User: The target is an alpha-D-phosphohexomutase C-terminal domain-containing protein from Candidatus Aminicenantes bacterium.

Target sequence: MVAVAFVLDLLSCRQERLSDVVQRFPPLVFKKIKVPILPEKMYRLMSRLEKELAAKNPDVTDGLTITQPKLWFNIRPSSTEFILRIFIEGEEEQAVEQVSRELEELISQ

Starting minibinder: SSAPELVALILAALKDPLAGEMVRELVKIVIREAKSRSDGDRFLESVAKGLVEGIEDESQKRDLERLMIALAPPKFRIIIRDVFNPN

The predicted pose of the binder on its target:
Amino acid sequence: MVAVAFVLDLLSCRQERLSDVVQRFPPLVFKKIKVPILPEKMYRLMSRLEKELAAKNPDVTDGLTITQPKLWFNIRPSSTEFILRIFIEGEEEQAVEQVSRELEELISQ
Amino acid sequence: SSAPELVALILAALKDPLAGEMVRELVKIVIREAKSRSDGDRFLESVAKGLVEGIEDESQKRDLERLMIALAPPKFRIIIRDVFNPN
């Protein structure tokens, strides 16, 4: 619920476009990858990836999620689309691309 | 505030092209509320879905995603990216 006092405080804000506001934040590099995987192979692939990435202490709540100080990535199956979805986000493009290459190699094994 | 109320306020603010700072402040409230709730993940997902469903302008949707990512702690970023990038 927004109180009247809150609305009045917002009216004192500078008048800027959303596009201008967002440019004050450094952009994070984000990459989404879809890998077609046959449904019968999905469980074995996810199990193998979990073993290969075990040292990175993955969070298994929603597929495999690894969080590092300046980069995170998530790998999860989509049963409705028969794909493996990969999200990678980080502060540096080079690090995101390196993780992308490493994951591609792991998946292709 | 409830998820529908915050969505309505943000969508209303987005109709004014010069209300970018108001949108930023409303997003800050969404993030603070999500951090304070035991069901913060579900709350944030509901807000993000309402925003994506309510915004027709793709560039505005991308700007809002960028703003939410910038203000969210890391634990919320996967939810935001997933909702704004369903395909």

Model: All structures and effects here are computed predictions, with no experiment to confirm them.

User: What does Arg81Lys+Pro86Leu do to the binder?

Model: It is predicted to be very harmful. In the starting design, which is our template, Arg81 in helix 5 rests on the target's Phe30 and forms a salt bridge with Glu89, while the backbone of Pro86 in the tail hydrogen-bonds to the target's Arg85. The variant cannot be placed reliably, so neither mutation can be singled out.

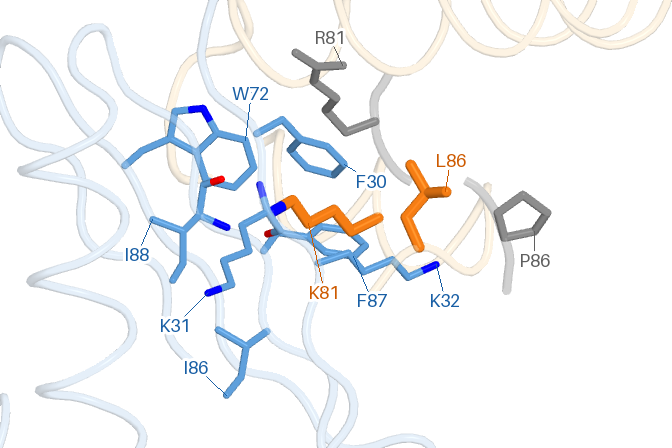
Arg81Lys+Pro86Leu overlaid on the template's pose near target Phe30, Lys32 and Phe87, with old side chains gray, new ones orange and target residues blue. Each close-up shows one of several predicted models, with close polar atoms joined by dashes; only those that persist from model to model count as bonds in the text.

User: How about Glu5Ile+Leu18Asp?

Model: The prediction is essentially unchanged, and the template stays. Binder position 5, in helix 1, loses its hydrogen bond to the target's Met1, apparently at little cost. In the following loop, Asp18 keeps leucine's backbone bond to the target's Glu16 and adds contact with Gln15. A bond between backbones can survive very different side chains.

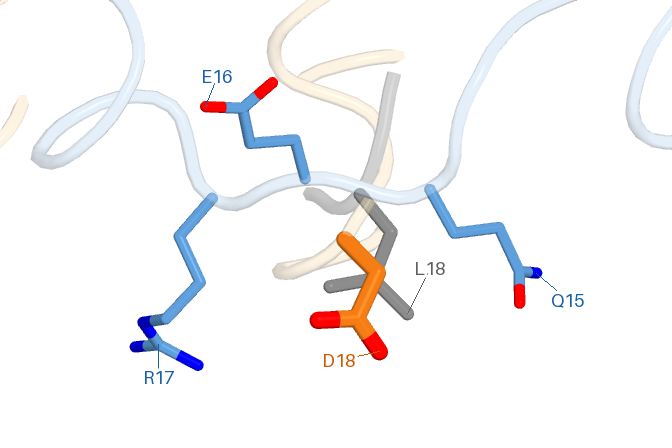
Leu18Asp beside target Gln15, Glu16 and Arg17.

User: And Leu18Asn+Phe76Leu?

Model: This pair comes out ahead in the prediction and becomes the template. Asn18 retains the backbone bond to the target's Glu16, and position 76 in helix 5 has no lasting target contact as either residue. Binder Met22 picks up the target's Leu11, while Glu21 and Leu26 each lose a contact. These shifts do not clearly explain the gain.

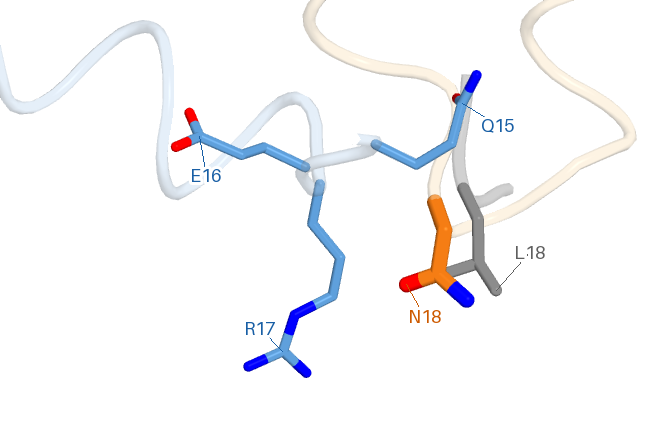
Leu18Asn beside target Gln15, Glu16 and Arg17.

User: What happens with Gly20Tyr+Asp82Gly?

Model: It falls far behind in the prediction, with no dependable binding pose. The binder's Gly20, in helix 2, had a backbone bond to the target's Glu16, and its Asp82 paired with the target's Arg76 and Arg85 while touching Phe87. Tyrosine may crowd the first site, and glycine removes both salt bridges at the second.

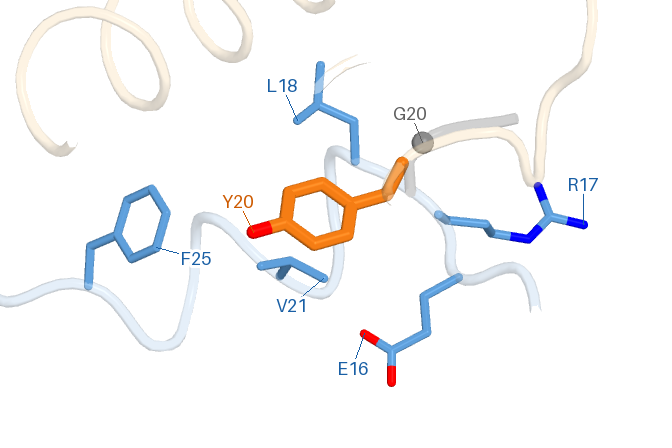
Gly20Tyr among target Glu16, Arg17, Leu18 and Val21.

User: What about Ile78Asp+Pro86Glu?

Model: These mutations are predicted to be strongly harmful. Ile78 in helix 5 lies across the target's Thr65, Trp72, Asn74 and Phe87. Aspartate keeps only Phe87 and pairs with the target's Arg76, while binder Asp82 loses both of those partners. The new salt bridge seems a poor trade for hydrophobic cover, though Glu86, which has no stable contact, may share the blame.

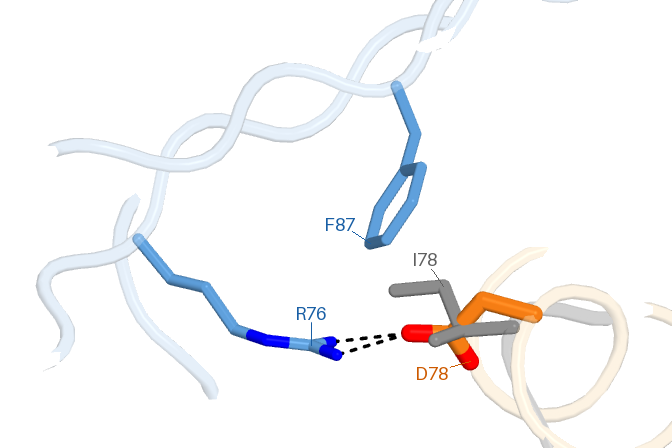
Ile78Asp near target Arg76 and Phe87, with the old binder overlaid on the new pose.

User: How does Pro17Asn+Arg66His fare?

Model: It comes out far behind, and the prediction settles on no clear pose. Binder Pro17 only grazed the target, but Arg66 in helix 4 hydrogen-bonded to the backbone of the target's Val22 and Phe25. Histidine probably lacks the reach for that, and losing proline could also loosen the binder's loop.

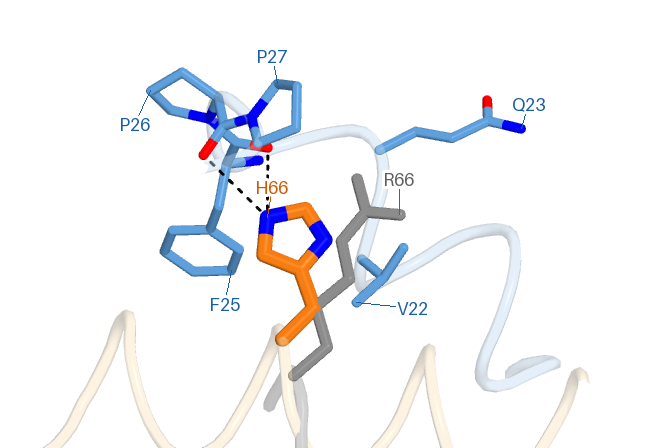
Arg66His near target Val22, Phe25 and Pro27.

User: What is the effect of Ile29Arg+Leu67Lys?

Model: A large harmful effect is predicted. In the template, Ile29 of helix 2 touches the target's Phe6, and Leu67 of helix 4 sits against its Phe25. Both mutations put a charge at a hydrophobic contact, which may be why no convincing complex emerges.

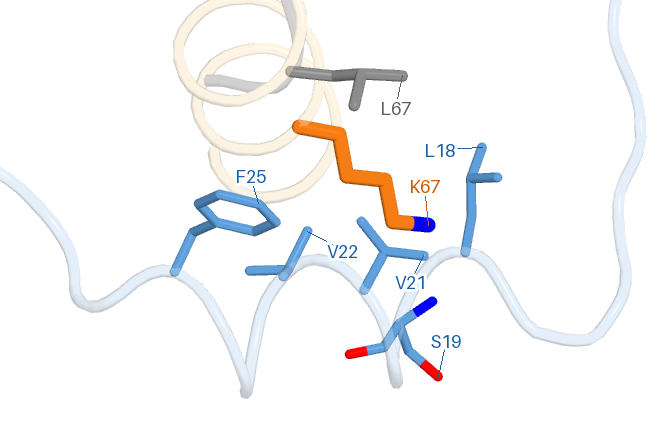
Leu67Lys near target Val22 and Phe25.

User: Where does Gly20Asn+Arg81Tyr land?

Model: Far behind the template in the prediction. Asn20 presses against the target's Glu16, Arg17, Leu18 and Val21, and binder residues 18 and 19 lose their backbone bonds to Glu16. Tyr81 keeps the target's Phe30, leaves Phe87 and replaces the Glu89 salt bridge with a hydrogen bond. One reading is that a side chain at position 20 pries the backbones apart.

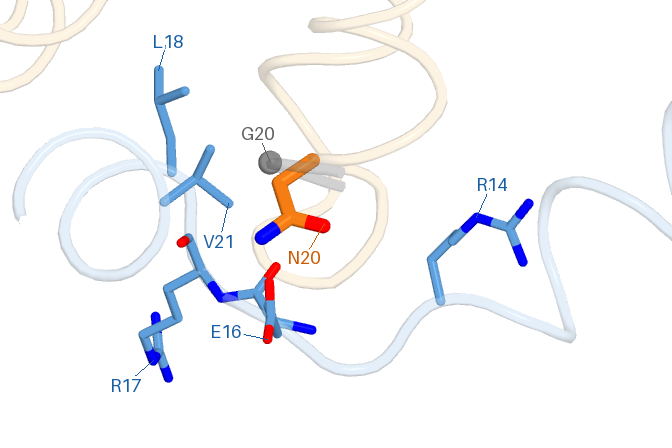
Gly20Asn among target Glu16, Arg17, Leu18 and Val21.

User: And Arg24Pro+Arg66Phe?

Model: This round is predicted to be harmful. Binder Pro24 still touches the target's Val21, but proline tends to strain a helix, and Glu25 and Ile29 further along lose contacts. Phe66 nestles against the target's Val22, Phe25 and Leu28, yet cannot donate arginine's hydrogen bonds. Either change could account for the drop.

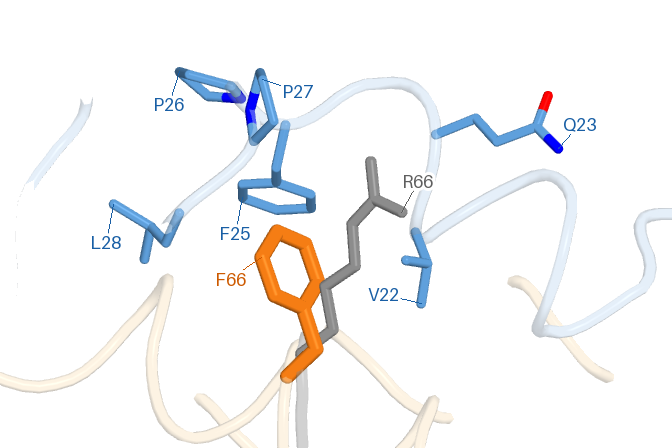
Arg66Phe beside target Val22, Phe25 and Leu28.

User: What does Val23Ile+Ile69Pro give?

Model: The design drops far behind in the prediction and has no trustworthy pose. Binder Val23 touched the target's Leu18, whereas Ile69 only brushed Leu28 and Glu89. Proline within helix 4 seems more disruptive than one extra carbon at position 23, but the pair does not separate them.

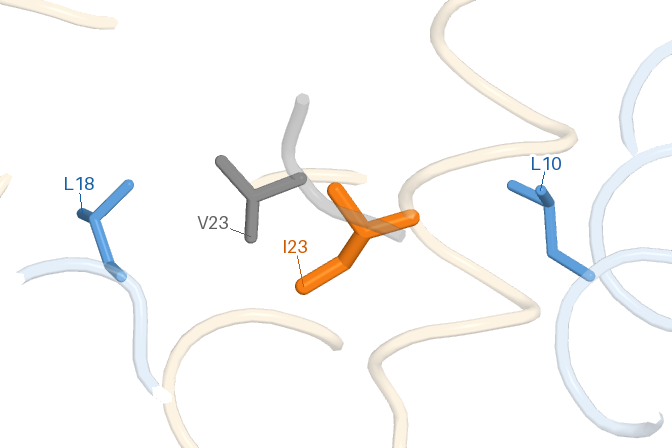
Val23Ile overlaid on the template's pose near target Leu10 and Leu18.

User: How about Leu26Met+Pro86Ile?

Model: That is predicted to be very harmful, leaving the binder's placement uncertain. Its Leu26 hardly reached the target's Val7, and its Pro86 only skimmed Lys32 and Arg85, so lost contacts explain little. Every replacement of Pro86 so far accompanies a large loss, hinting that its ring holds the tail in shape.

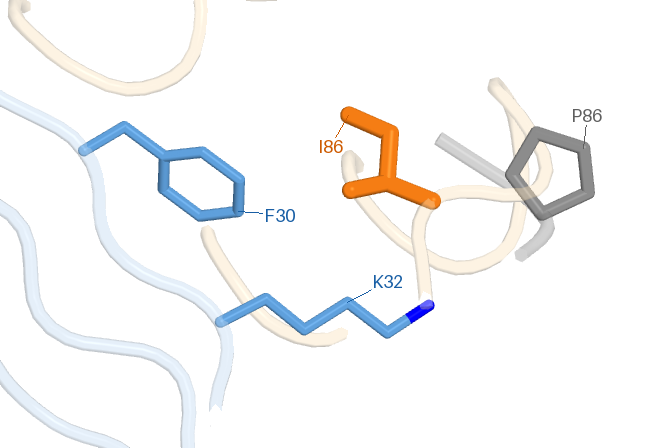
Pro86Ile overlaid on the template's pose near target Phe30 and Lys32.

User: What about Glu25Asp+Arg81Leu?

Model: It comes out behind in the prediction. The shorter Asp25 in helix 2 no longer reaches the target's Phe6 and Leu10. Leu81 fits among the target's aromatic Phe30, Trp72 and Phe87 but offers Glu89 no polar partner. Both losses could matter.

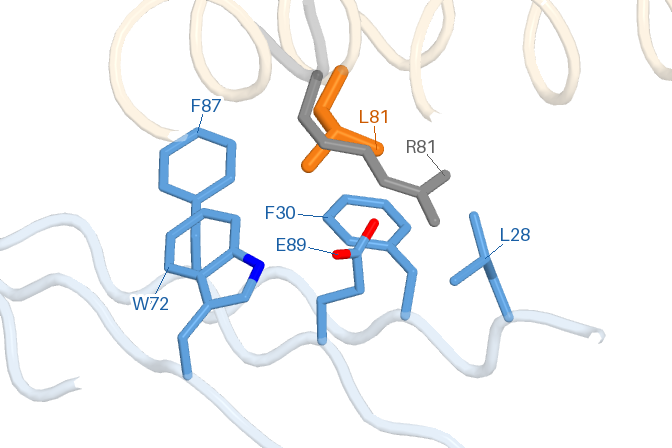
Arg81Leu among target Phe30, Trp72, Phe87 and Glu89.

User: And Asn18Glu+Asn85Gln?

Model: The pair is predicted to be harmless but no improvement, so it is not carried forward. Glu18 keeps the backbone bond to the target's Glu16 and adds Gln15. In the tail, Gln85 preserves contact with the target's Phe30 and the backbone bond to Lys32. Neither hydrogen bond uses the binder's side chain, which probably explains the tolerance.

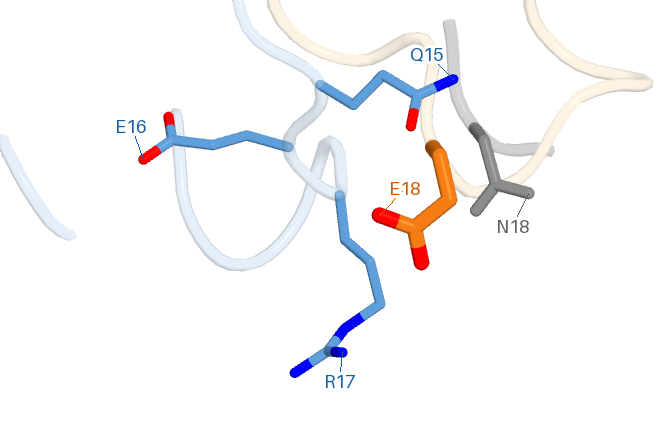
Asn18Glu beside target Gln15, Glu16 and Arg17.

User: What happens with Val23Ser+Leu26Gln?

Model: It comes out level with the template, which is retained. Ser23 has less contact than valine with the target's Leu18, while Gln26 now reaches the target's Phe6. Either these changes offset each other, or this part of helix 2 does not depend much on hydrophobic side chains.

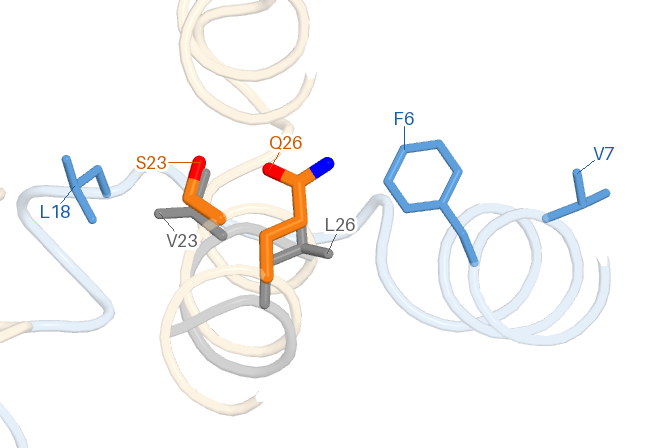
Val23Ser+Leu26Gln near target Phe6, Val7 and Leu18.

User: How does Glu21Lys+Ile69Phe do?

Model: The predicted effect is severely harmful, and no reliable complex forms. Binder Glu21 sat near the target's Glu16 and paired with its Arg24, so lysine would relieve one repulsion but create another. Phenylalanine adds bulk at position 69, which had little target contact and may matter more for the binder's own packing.

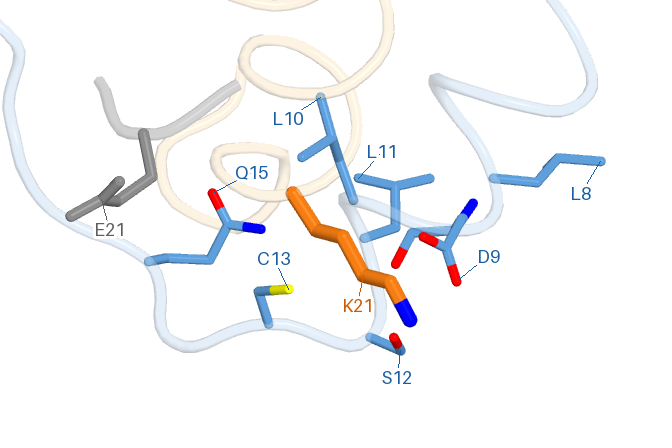
Glu21Lys overlaid on the template's pose near target Leu11, Ser12, Cys13 and Gln15.

User: What about Asn18Arg+Ile69Lys?

Model: This variant trails far behind in the prediction, without a well-defined pose. Binder position 18 has kept its bond to the target's Glu16 through several replacements, whereas all three changes to Ile69 accompany large losses. That points toward Lys69, although arginine might be repelled by the target's Arg17.

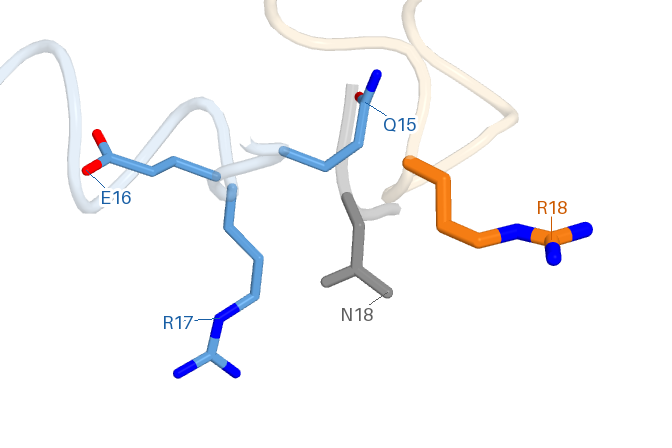
Asn18Arg overlaid on the template's pose near target Gln15, Glu16 and Arg17.

User: And Asn18Tyr+Arg24Val?

Model: Together they are predicted to be harmful. Tyr18 keeps the backbone bond to the target's Glu16 and adds a hydrogen bond to Arg17, and Val24 still touches the target's Val21. However, binder Ala19, Met22 and Ile29 lose contacts. Valine is a weak helix former and might unsettle helix 2, but the contacts leave the cause open.

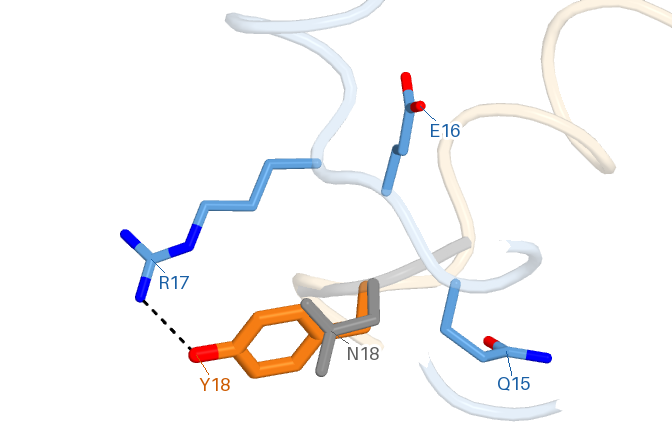
Asn18Tyr beside target Gln15, Glu16 and Arg17.

User: What does Arg24Glu+Ile29Arg do?

Model: It is predicted to be harmless, with no gain to displace the template. Binder Glu24 keeps the target's Val21 and forms a salt bridge with the target's Arg24, but binder Glu21 loses that same partner. Arg29 gives up the target's Phe6. Since Ile29Arg is tolerated here, Leu67Lys becomes the likelier cause of their earlier joint loss.

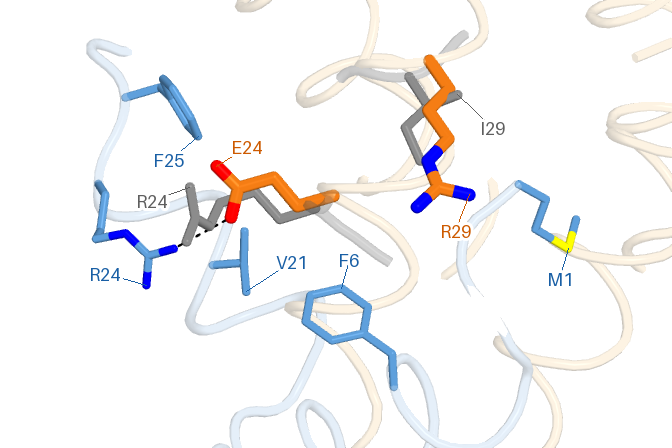
Arg24Glu+Ile29Arg near target Phe6, Val21 and Arg24.

User: How about Pro74Ile+Arg81Tyr?

Model: Predicted to be helpful, this pair becomes the template. Pro74 in helix 5 had no consistent target contact, whereas Ile74 rests on the target's Trp72. Tyr81 trades arginine's salt bridge and Phe87 contact for a hydrogen bond to the target's Glu89, while its ring stays against Phe30. Binder Arg77 now touches Glu89 too. Neither mutation can be credited alone, but Tyr81 made the same contacts alongside Gly20Asn, suggesting that Asn20 caused that earlier loss.

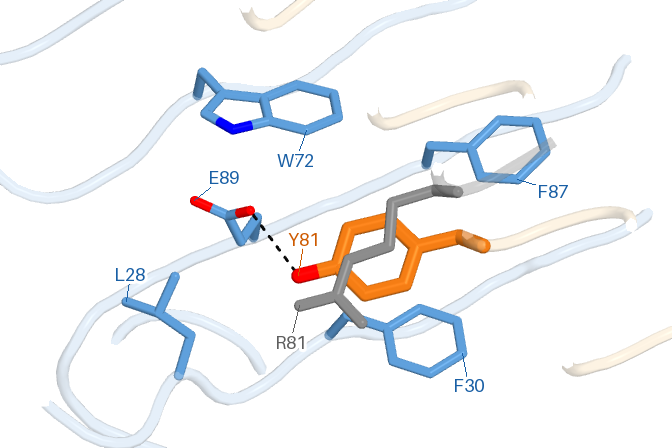
Arg81Tyr among target Phe30, Trp72, Phe87 and Glu89.

User: Which design is best overall?

Model: The one carrying Leu18Asn+Pro74Ile+Phe76Leu+Arg81Tyr. It comes out far ahead of the start in the prediction, and its interface is modelled with confidence.

Final sequence: SSAPELVALILAALKDPNAGEMVRELVKIVIREAKSRSDGDRFLESVAKGLVEGIEDESQKRDLERLMIALAPIKLRIIIYDVFNPN

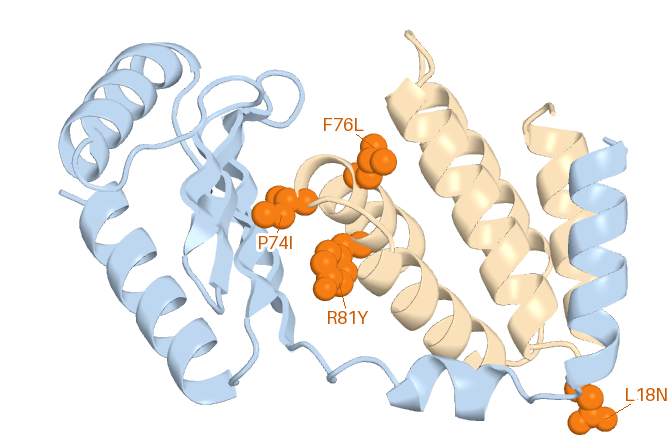
The whole final complex, with the target pale blue, the binder pale orange and side chains that differ from the start as orange spheres.

User: What does this target want from a binder?

Model: The predictions favor three contact areas, though paired mutations make each assignment an inference.

On the target's strands, they favor hydrophobic side chains at binder positions 74 and 78 against Trp72, with 78 also covering Phe87. Position 81 suits a residue that both covers the target's Phe30 and bonds to Glu89, as tyrosine or arginine does. Asp82 supplies a negative charge for the target's Lys32 and Arg85 in the final design.

Around the target's Val22 and Phe25, they favor binder Arg66 for hydrogen bonds to the backbone and Leu67 for hydrophobic packing.

At the target's Glu16 loop, they favor close backbone pairing, with glycine at binder position 20 and asparagine or an acidic residue at 18. Nearby, a glutamate at 21 complements the target's Arg24.

Binder positions 5, 23, 26, 29 and 85 appear more forgiving. The predictions argue against bulk at 20, charge at 67 or 78, new prolines within helices, and replacing Ile69 or Pro86, which seem to matter despite scant contact with the target.